The target is 3-hydroxybutyryl-CoA dehydrogenase from Chitinophaga: MQILITGDLLRWEELRNSKDFEGHQVFTAPEPTDLSVDLVIDLSLDEHPERAAVYAAYPQVPVLACLVKITAAELQQYTAGSSIDHIYGCNLLPGFISMPTLEIAANPEALMQQLGWIYESITPTIGMVTPRVICMIINEAYFTAEEGTASREDIDISMKLGTNYPMGPFEWSRKIGIRHVYEVLQAVYLGTGNERYKVCSLLQQEYEAQK

The starting design is a 72-residue minibinder: MIFDIIKFDSSDFLDYLEWILDAMLKAYKKVVEEAKGNDDKFLKAAAYILKRLIKKLKEEIKELRDDDDDDD

Predicted complex (target, then binder):
């Protein structure tokens, strides 16, 4: 296949090192300007939902898109009623791309057979499955650190030892980026109204200090 | 383990949360048992964090089950 990688190209290095592109021709561009391709991978569509209108004009070109912070229903508002059935929401956040299984809020079986990638199909939900759970664990680690129960370093050691987790919650937060952790939690909190997703004050302070 | 999400085989978010809750309960039980008679600060911190996560997961599972009759 001819494959366009677009959006947040800072994520491209993680993607190219984590997924097999052998037998495909891969092109990169920060924005989708030439859709004479077989597949688009948009690494940041949930941060630039206006790009959905571009993709809606090319219904024959499938799109694998990072769509964690907004839902497909929210994305639909940007297309003036045009179909987006060919846009498949995925978890393509930094730090998650290196996981062996791609999380997809759809089931594009034929496309995934052509790529040869391991994937799991989920029901569409705000924050998807893995980002929602990992960010909730990180948020709880921030509450624990804020309360003074343990240092961040000790929390990471503790969680790795107690849960056989390959990475502690603060190590994971640094791989994802605090901006993404905050924005996922906030999107889930606003989308569900559930207080358990309300961002820890310490986490929010770090997010604001990096703006 | 709870971070080995590639082994879950359900697309339903409620089923995933229940699978994660079961994994956390097993981890918590193991950590508390190993911490008995042991002043290991890391085991105590892990038990504290797991207990709080288990509580939050149980609350979400309960709310999702209560909301099934209305809508998702």
């Amino acid at each position: 296949m001819q494959i366009l990688i677009t959006g947040d190209l800072l994520r491209w290095e993680e993607l190219r090192n984590s997924k097999d592109f052998e037998g495909h021709q891969v092109f990169t561009a920060p924005e989708p300007t030439d859709l004479s391709v077989d597949l688009v991978i948009d690494l940041s569509l949930d941060e630039h939902p206006e790009r959905a209108a571009v993709y809606a004009a090319y219904p024959q070109v499938p799109v694998l898109a990072c769509l964690v912070k907004i839902t497909a229903a929210e994305l639909q508002q940007y297309t003036a009623g045009s179909s987006i059935d060919h846009i498949y929401g995925c978890n393509l956040l930094p730090g998650f791309i290196s996981m062996p299984t791609l999380e997809i809020a759809a089931n594009p079986e034929a496309l995934m057979q052509q790529l040869g990638w391991i994937y799991e199909s989920i029901t569409p939900t705000i924050g998807m499955v893995t980002p929602r759970v990992i960010c909730m664990i990180i948020n709880e680690a921030y509450f624990t650190a804020e309360e003074g129960t343990a240092s961040r370093e000790d929390i990471d050691i503790s969680m790795k030892l107690g849960t056989n987790y390959p990475m502690g919650p603060f190590e994971w937060s640094r791989k994802i980026g605090i901006r993404h952790v905050y924005e996922v939690l906030q999107a889930v909190y606003l989308g569900t109204g559930n207080e358990r997703y309300k961002v820890c004050s310490l986490l929010q302070q770090e997010y604001e200090a990096q703006k | 383990m709870i971070f080995d999400i590639i082994k879950f085989d359900s697309s339903d978010f409620l089923d995933y949360l229940e699978w994660i809750l079961d994994a956390m309960l097993k981890a918590y039980k193991k950590v508390v048992e190993e911490a008995k008679g042991n002043d290991d600060k890391f085991l105590k911190a892990a038990a504290y964090i797991l207990k709080r996560l288990i509580k939050k997961l149980k609350e979400e599972i309960k709310e999702l089950r209560d909301d099934d009759d209305d809508d998702d």

The site is largely helical. The binder's two helices cover a nonpolar stretch of the target that includes Val129, Val133, Met136, Ile137 and Met159, and helix 2 forms salt bridges with the target's Arg132, Glu140, Glu147, Asp154 and Arg196.

All structures and changes in binding here are computed, not measured. Each variant is built from and compared with the parent, meaning the best design so far.

Q: Binder loop residue Phe8 has no steady target contact. On helix 2, Glu60 pairs with target Arg132 and hydrogen-bonds to Tyr197, while Glu63 pairs with target Arg196. Is F8N+E60Y+E63W enhancing, neutral or detrimental for predicted affinity?

A: Detrimental, so the parent stays. The variant cannot be placed reliably on the target. Losing two acidic partners for the target's arginines is a plausible cause, but no single replacement can be blamed.

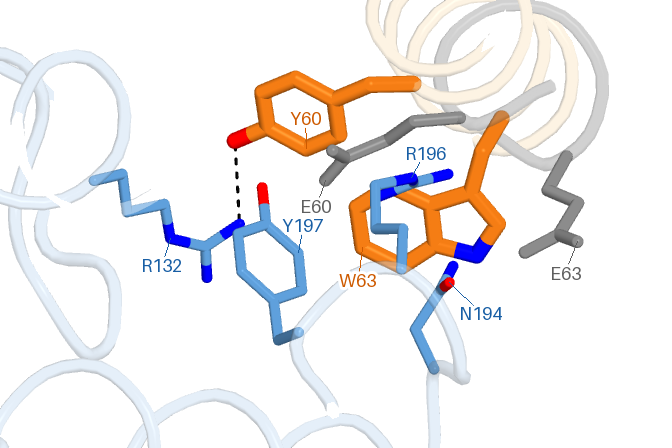
E60Y and E63W beside target Arg132, Arg196 and Tyr197, with old side chains gray, new ones orange and target residues blue. Each close-up shows one of several predicted models, with close polar atoms joined by dashes; the discussion ignores those that don't recur across predictions.

Q: E63K changes only the helix 2 glutamate that forms a salt bridge with target Arg196. Is this variant an improvement over the parent?

A: No, it is a predicted step backward, and no trustworthy bound arrangement emerges. Lysine reverses the charge, probably turning attraction to the arginine into repulsion.

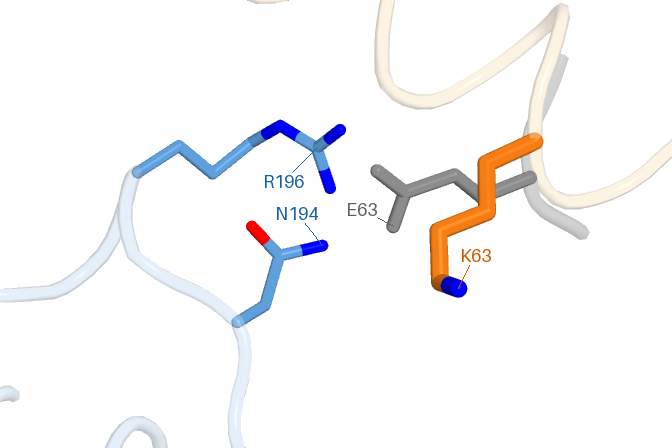
E63K with target Asn194 and Arg196.

Q: On binder helix 1, Leu17 rests against target Val133. On helix 2, Lys56 pairs with target Glu140 and lies against Arg196, which binder Glu59 only grazes. Could L17N+K56R+E59N cost the binder some grip?

A: Yes, the predicted grip loosens, and the binder's placement becomes uncertain. Polar asparagine may be a poor substitute for leucine against a valine, though the effects of the three replacements cannot be separated.

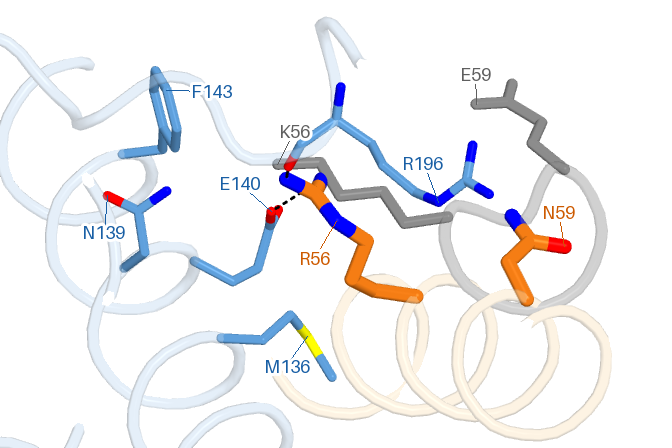
K56R and E59N near target Met136, Glu140 and Arg196.

Q: Tyr16, on binder helix 1, makes no consistent contact with the target. What is the call on Y16W: keep, cut or indifferent?

A: Indifferent; predicted binding is flat, and tyrosine stays. Tryptophan reaches target Val129 and Val133, and binder Leu53 gains target Met136, but binder Ile49 loses target Ile155. The gains and the loss may cancel.

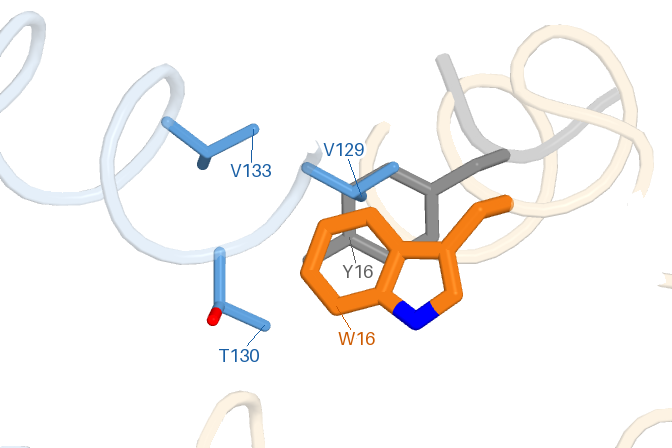
Y16W with target Val129, Thr130 and Val133.

Q: E63D shortens the helix 2 side chain that pairs with target Arg196. How would you classify its effect on affinity: enhancing, neutral or detrimental?

A: Enhancing, by prediction, and this variant becomes the parent. Asp63 keeps the salt bridge. Together with the lysine result, this suggests that the position needs a negative charge. The shorter acid may give up less freedom on pairing, although the contacts alone do not explain its advantage.

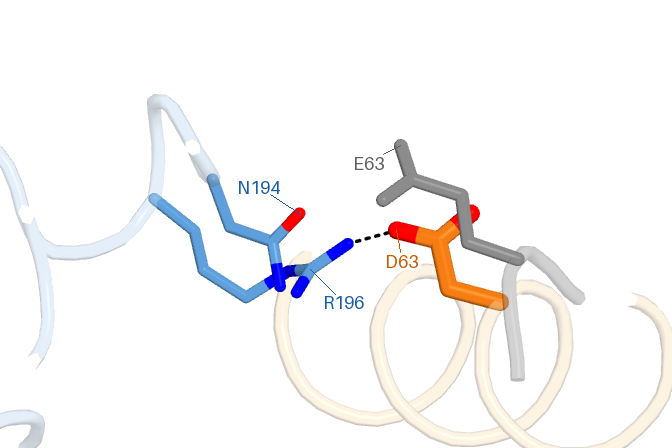
E63D with target Asn194 and Arg196.

Q: Ala46, on binder helix 2, sits against target Ser158. Does A46L improve on the parent?

A: No, modelled binding takes a step backward. Leucine adds target Met159, and binder Ile20 gains target Val133. However, binder Phe42 loses its backbone hydrogen bond to target Ser158, and binder Ala27 and Val31 leave target Thr163 and Gly162. The extra bulk probably props apart closely fitting surfaces.

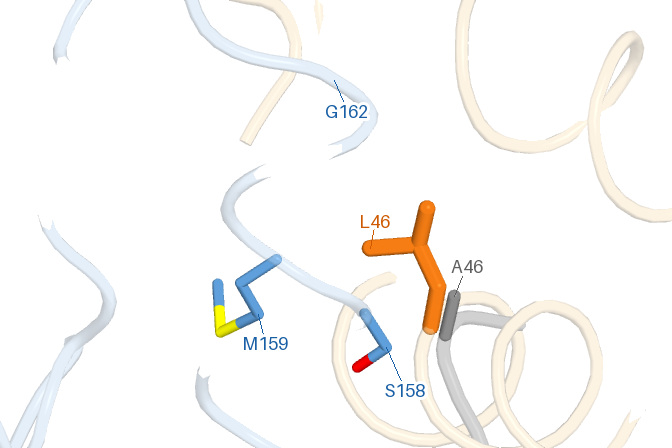
A46L with target Ser158, Met159 and Gly162.

Q: In the current parent, loop residue Phe8 just brushes target Glu120. Could F8L weaken the binder's hold?

A: No, the computed hold stays about as before, and Phe8 remains. Leucine settles against target Glu120, while packing lapses between binder Ala27 and target Thr163 and between binder Lys56 and target Glu140. Either nonpolar side chain seems acceptable here.

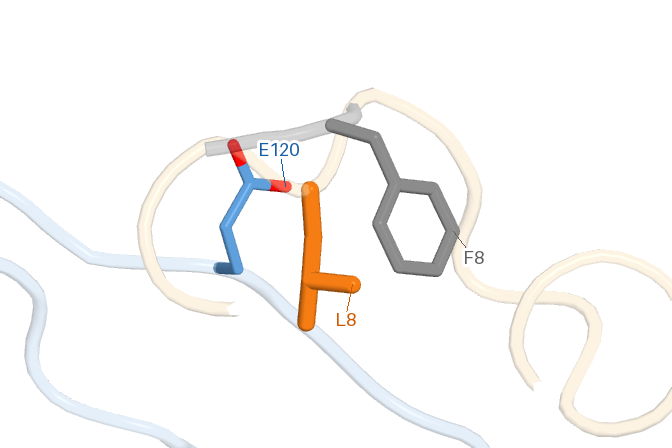
F8L with target Glu120.

Q: Leu50, on binder helix 2, leans on target Thr163. Give me a call on L50M: keep, cut or indifferent?

A: Cut; predicted binding worsens. Methionine meets target Gly162 instead, and binder Met24 loses target Ile137. Branched leucine may support the local packing better than a flexible, unbranched chain does.

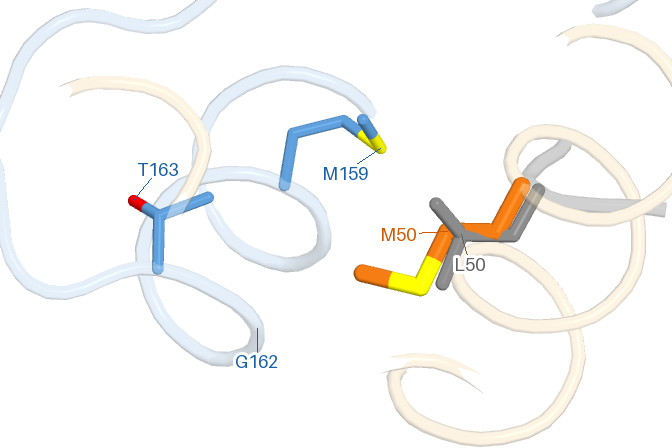
L50M with target Met159, Gly162 and Thr163.

Q: Leu53, midway along binder helix 2, nestles against target Ile137 and Glu140. Is L53T enhancing, neutral or detrimental for affinity?

A: Detrimental in the prediction. Threonine touches target Met136 instead. Helix 1 contacts also shift, gaining target Ile122, Thr125 and Val133 but losing Ile137 and Thr163. A smaller, partly polar side chain likely covers target Ile137 poorly, and the contacts gained elsewhere do not appear to compensate.

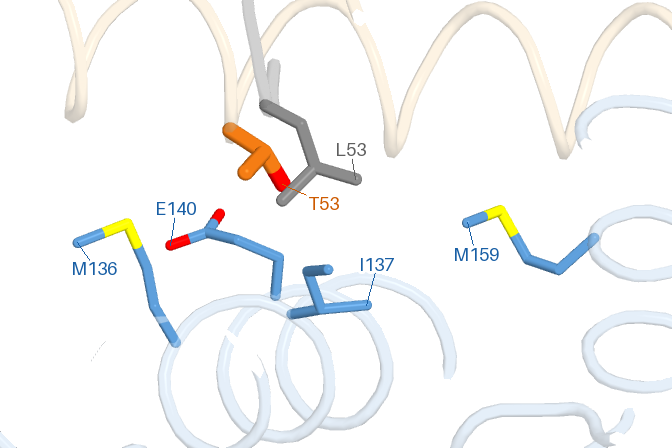
L53T with target Met136, Ile137, Glu140 and Met159.

Q: Binder loop residue Ser10 has no stable contact. On helix 2, Phe42 lies against target Asp154, Ile157 and Leu161 with a backbone hydrogen bond to Ser158, and binder Leu57 touches target Met136. Is S10A+F42Y+L57F an improvement over the parent?

A: Yes, a predicted improvement, and all three replacements carry forward. Ala10 skims target Glu120 and Ile122. Tyr42 keeps the old contacts except Leu161, while Phe57 spans target Val133 and Met136. Binder Lys56 loses its packing against target Glu140. Fuller coverage of the nonpolar patch by Phe57 could explain the gain, but no variant tests it alone.

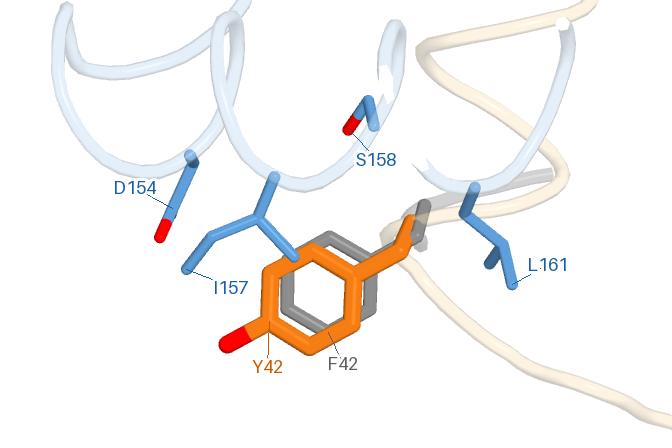
F42Y with target Asp154, Ile157, Ser158 and Leu161.

Q: Ala45, on binder helix 2, scarcely reaches target Ala150 and Ser158. Could A45I cost the binder some of its grip?

A: No, the modelled grip tightens, making this the new parent. Isoleucine fits against target Ala150, Ile155 and Ser158. It probably fills space that alanine leaves empty, and unlike leucine at neighbouring position 46, it displaces no other contacts.

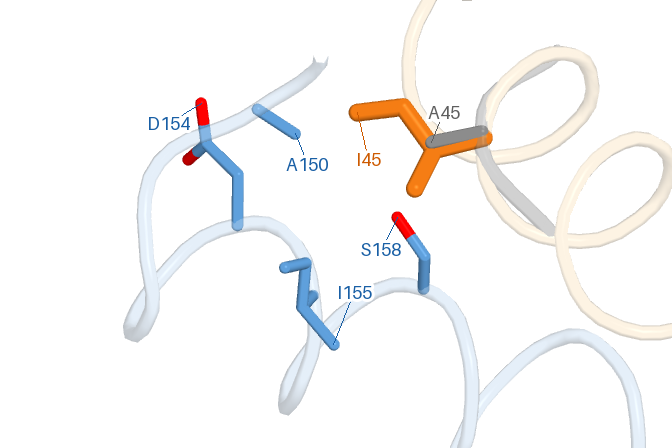
A45I with target Ala150, Ile155 and Ser158.

Q: Ala27, on binder helix 1, makes glancing contact with target Gly162. What is your call on A27P: keep, cut or indifferent?

A: Cut; binding is expected to worsen. Proline makes the same faint contact. Binder Ile6 gains a backbone hydrogen bond to target Thr101, while binder Phe8 loses target Ile122. Proline lacks the backbone NH used in helical hydrogen bonding, so it may disturb helix 1.

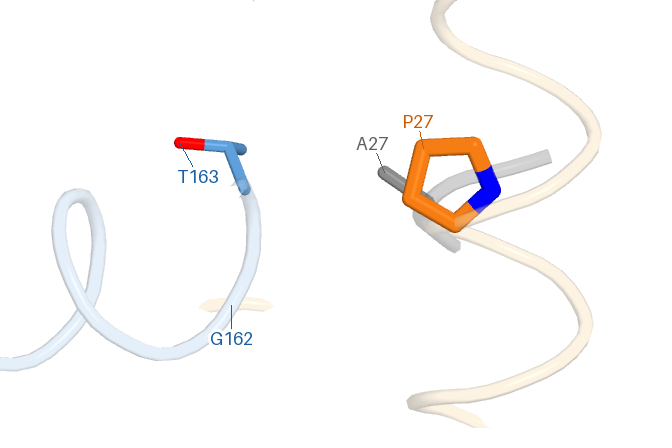
A27P with target Gly162 and Thr163.

Q: Ile2, in the binder's opening loop, has no lasting target contact. Would you classify I2G as enhancing, neutral or detrimental?

A: Neutral for computed affinity, so the parent is unchanged. Glycine only brushes target Thr163 and Asn164, and the isoleucine side chain seems to contribute little.

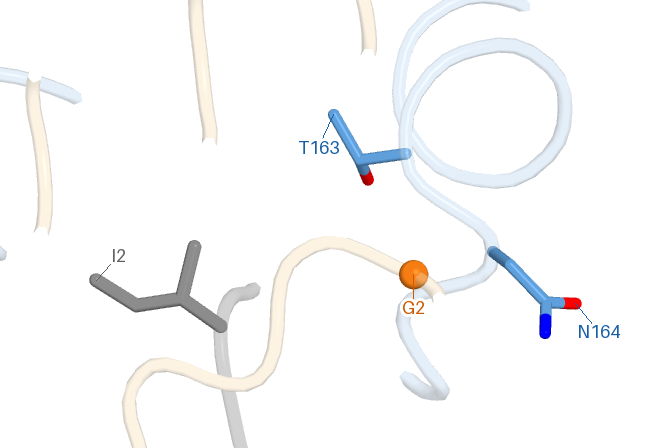
I2G near target Thr163 and Asn164, with the old binder laid onto the new pose.

Q: Asp4, in the same binder loop, also lacks a steady partner on the target. Does D4N improve on the parent?

A: No, predicted binding is on par, and Asp4 stays. Asparagine finds no regular partner either, so the charge here probably matters little. Elsewhere, binder Glu59 stops packing against target Arg196 at no evident cost.

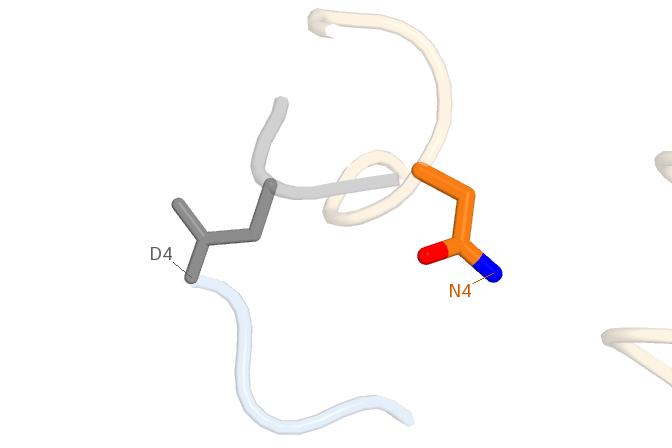
D4N with the old binder overlaid on the new pose and no target residue near enough to draw.

Q: Lys56, on binder helix 2, forms a salt bridge with target Glu140 and rests against Arg196. Could K56V loosen the binder's grip?

A: No, the predicted grip is much as before, and the parent keeps lysine. Valine contacts target Met136, Glu140 and Arg196, and binder Phe57 picks up target Val133. Binder Glu59 trades packing for a backbone hydrogen bond to target Arg196, and binder Arg52 loses packing against target Glu140. New nonpolar contact may offset the missing salt bridge.

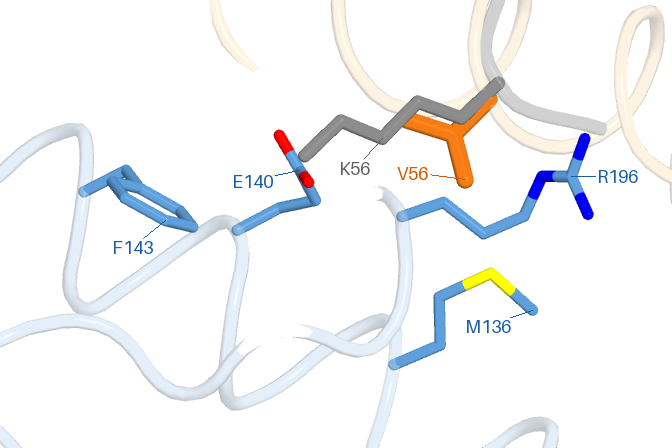
K56V with target Met136, Glu140, Phe143 and Arg196.

Q: In the binder's opening loop, Asp4 has no steady contact, Ile6 touches target Met99, and Asp9 sits near the like-charged target Glu120. Give me a call on D4N+I6F+D9T: keep, cut or indifferent?

A: Indifferent; modelled binding is flat, and none of these carries forward. Phe6 reaches target Met99, Tyr165 and Trp172, while Asn4 grazes target Tyr165 and Thr9 grazes target Glu120. The contacts do not explain why broader packing and less repulsion bring no gain, though loop flexibility might limit their value.

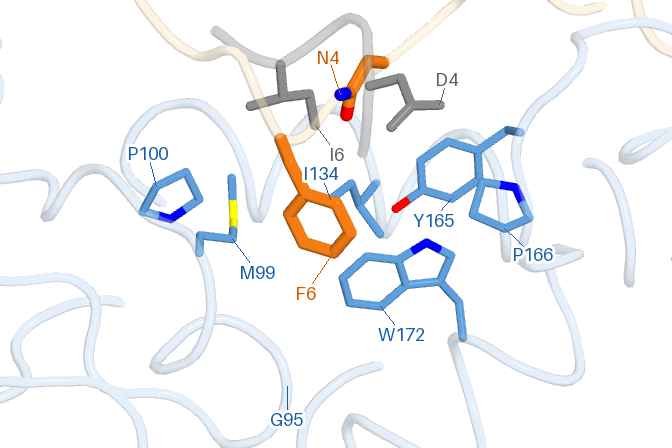
I6F and D4N near target Met99, Tyr165 and Trp172.

The best design overall carries S10A+F42Y+A45I+L57F+E63D. It is predicted to bind far better than the starting design, and its interface is modelled with confidence.

Its sequence is: MIFDIIKFDASDFLDYLEWILDAMLKAYKKVVEEAKGNDDKYLKIAAYILKRLIKKFKEEIKDLRDDDDDDD

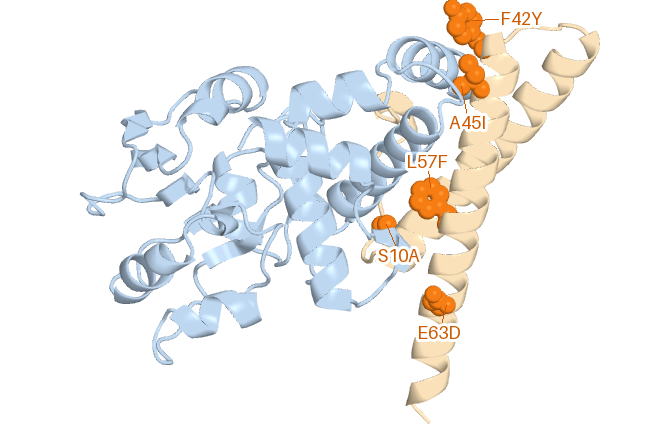
The whole final complex, with the target pale blue, the binder pale orange and side chains that differ from the start shown as orange spheres.

For this target, the predictions favor a binder whose helix 2 combines fitted nonpolar packing with complementary charges. They prefer isoleucine at binder position 45 against target Ala150 and Ile155, small alanine at 46, and leucines at 50 and 53. Binder Tyr42 and Phe57 belong to a favored combination with Ala10, though their separate contributions are unknown. Binder Phe8, Phe13, Tyr16, Ile20 and Met24 extend the cover over target Val129, Val133 and Ile137.

Opposite target Arg196, the predictions favor an acid at binder position 63, with aspartate ahead of glutamate. The final model also pairs binder Glu59 and Glu60 with that arginine, Glu60 with target Arg132, Lys41 with target Asp154, and Arg52 with target Glu140 and Glu147, although none of these is tested alone. Position 56 accepts lysine or valine, and replacements confined to the opening loop make little predicted difference.

The predictions argue against a positive charge at binder position 63, bulk at 46, methionine at 50, a small polar residue at 53 and proline at 27. Added contact appears most useful where it fills a gap and leaves the surrounding packing intact.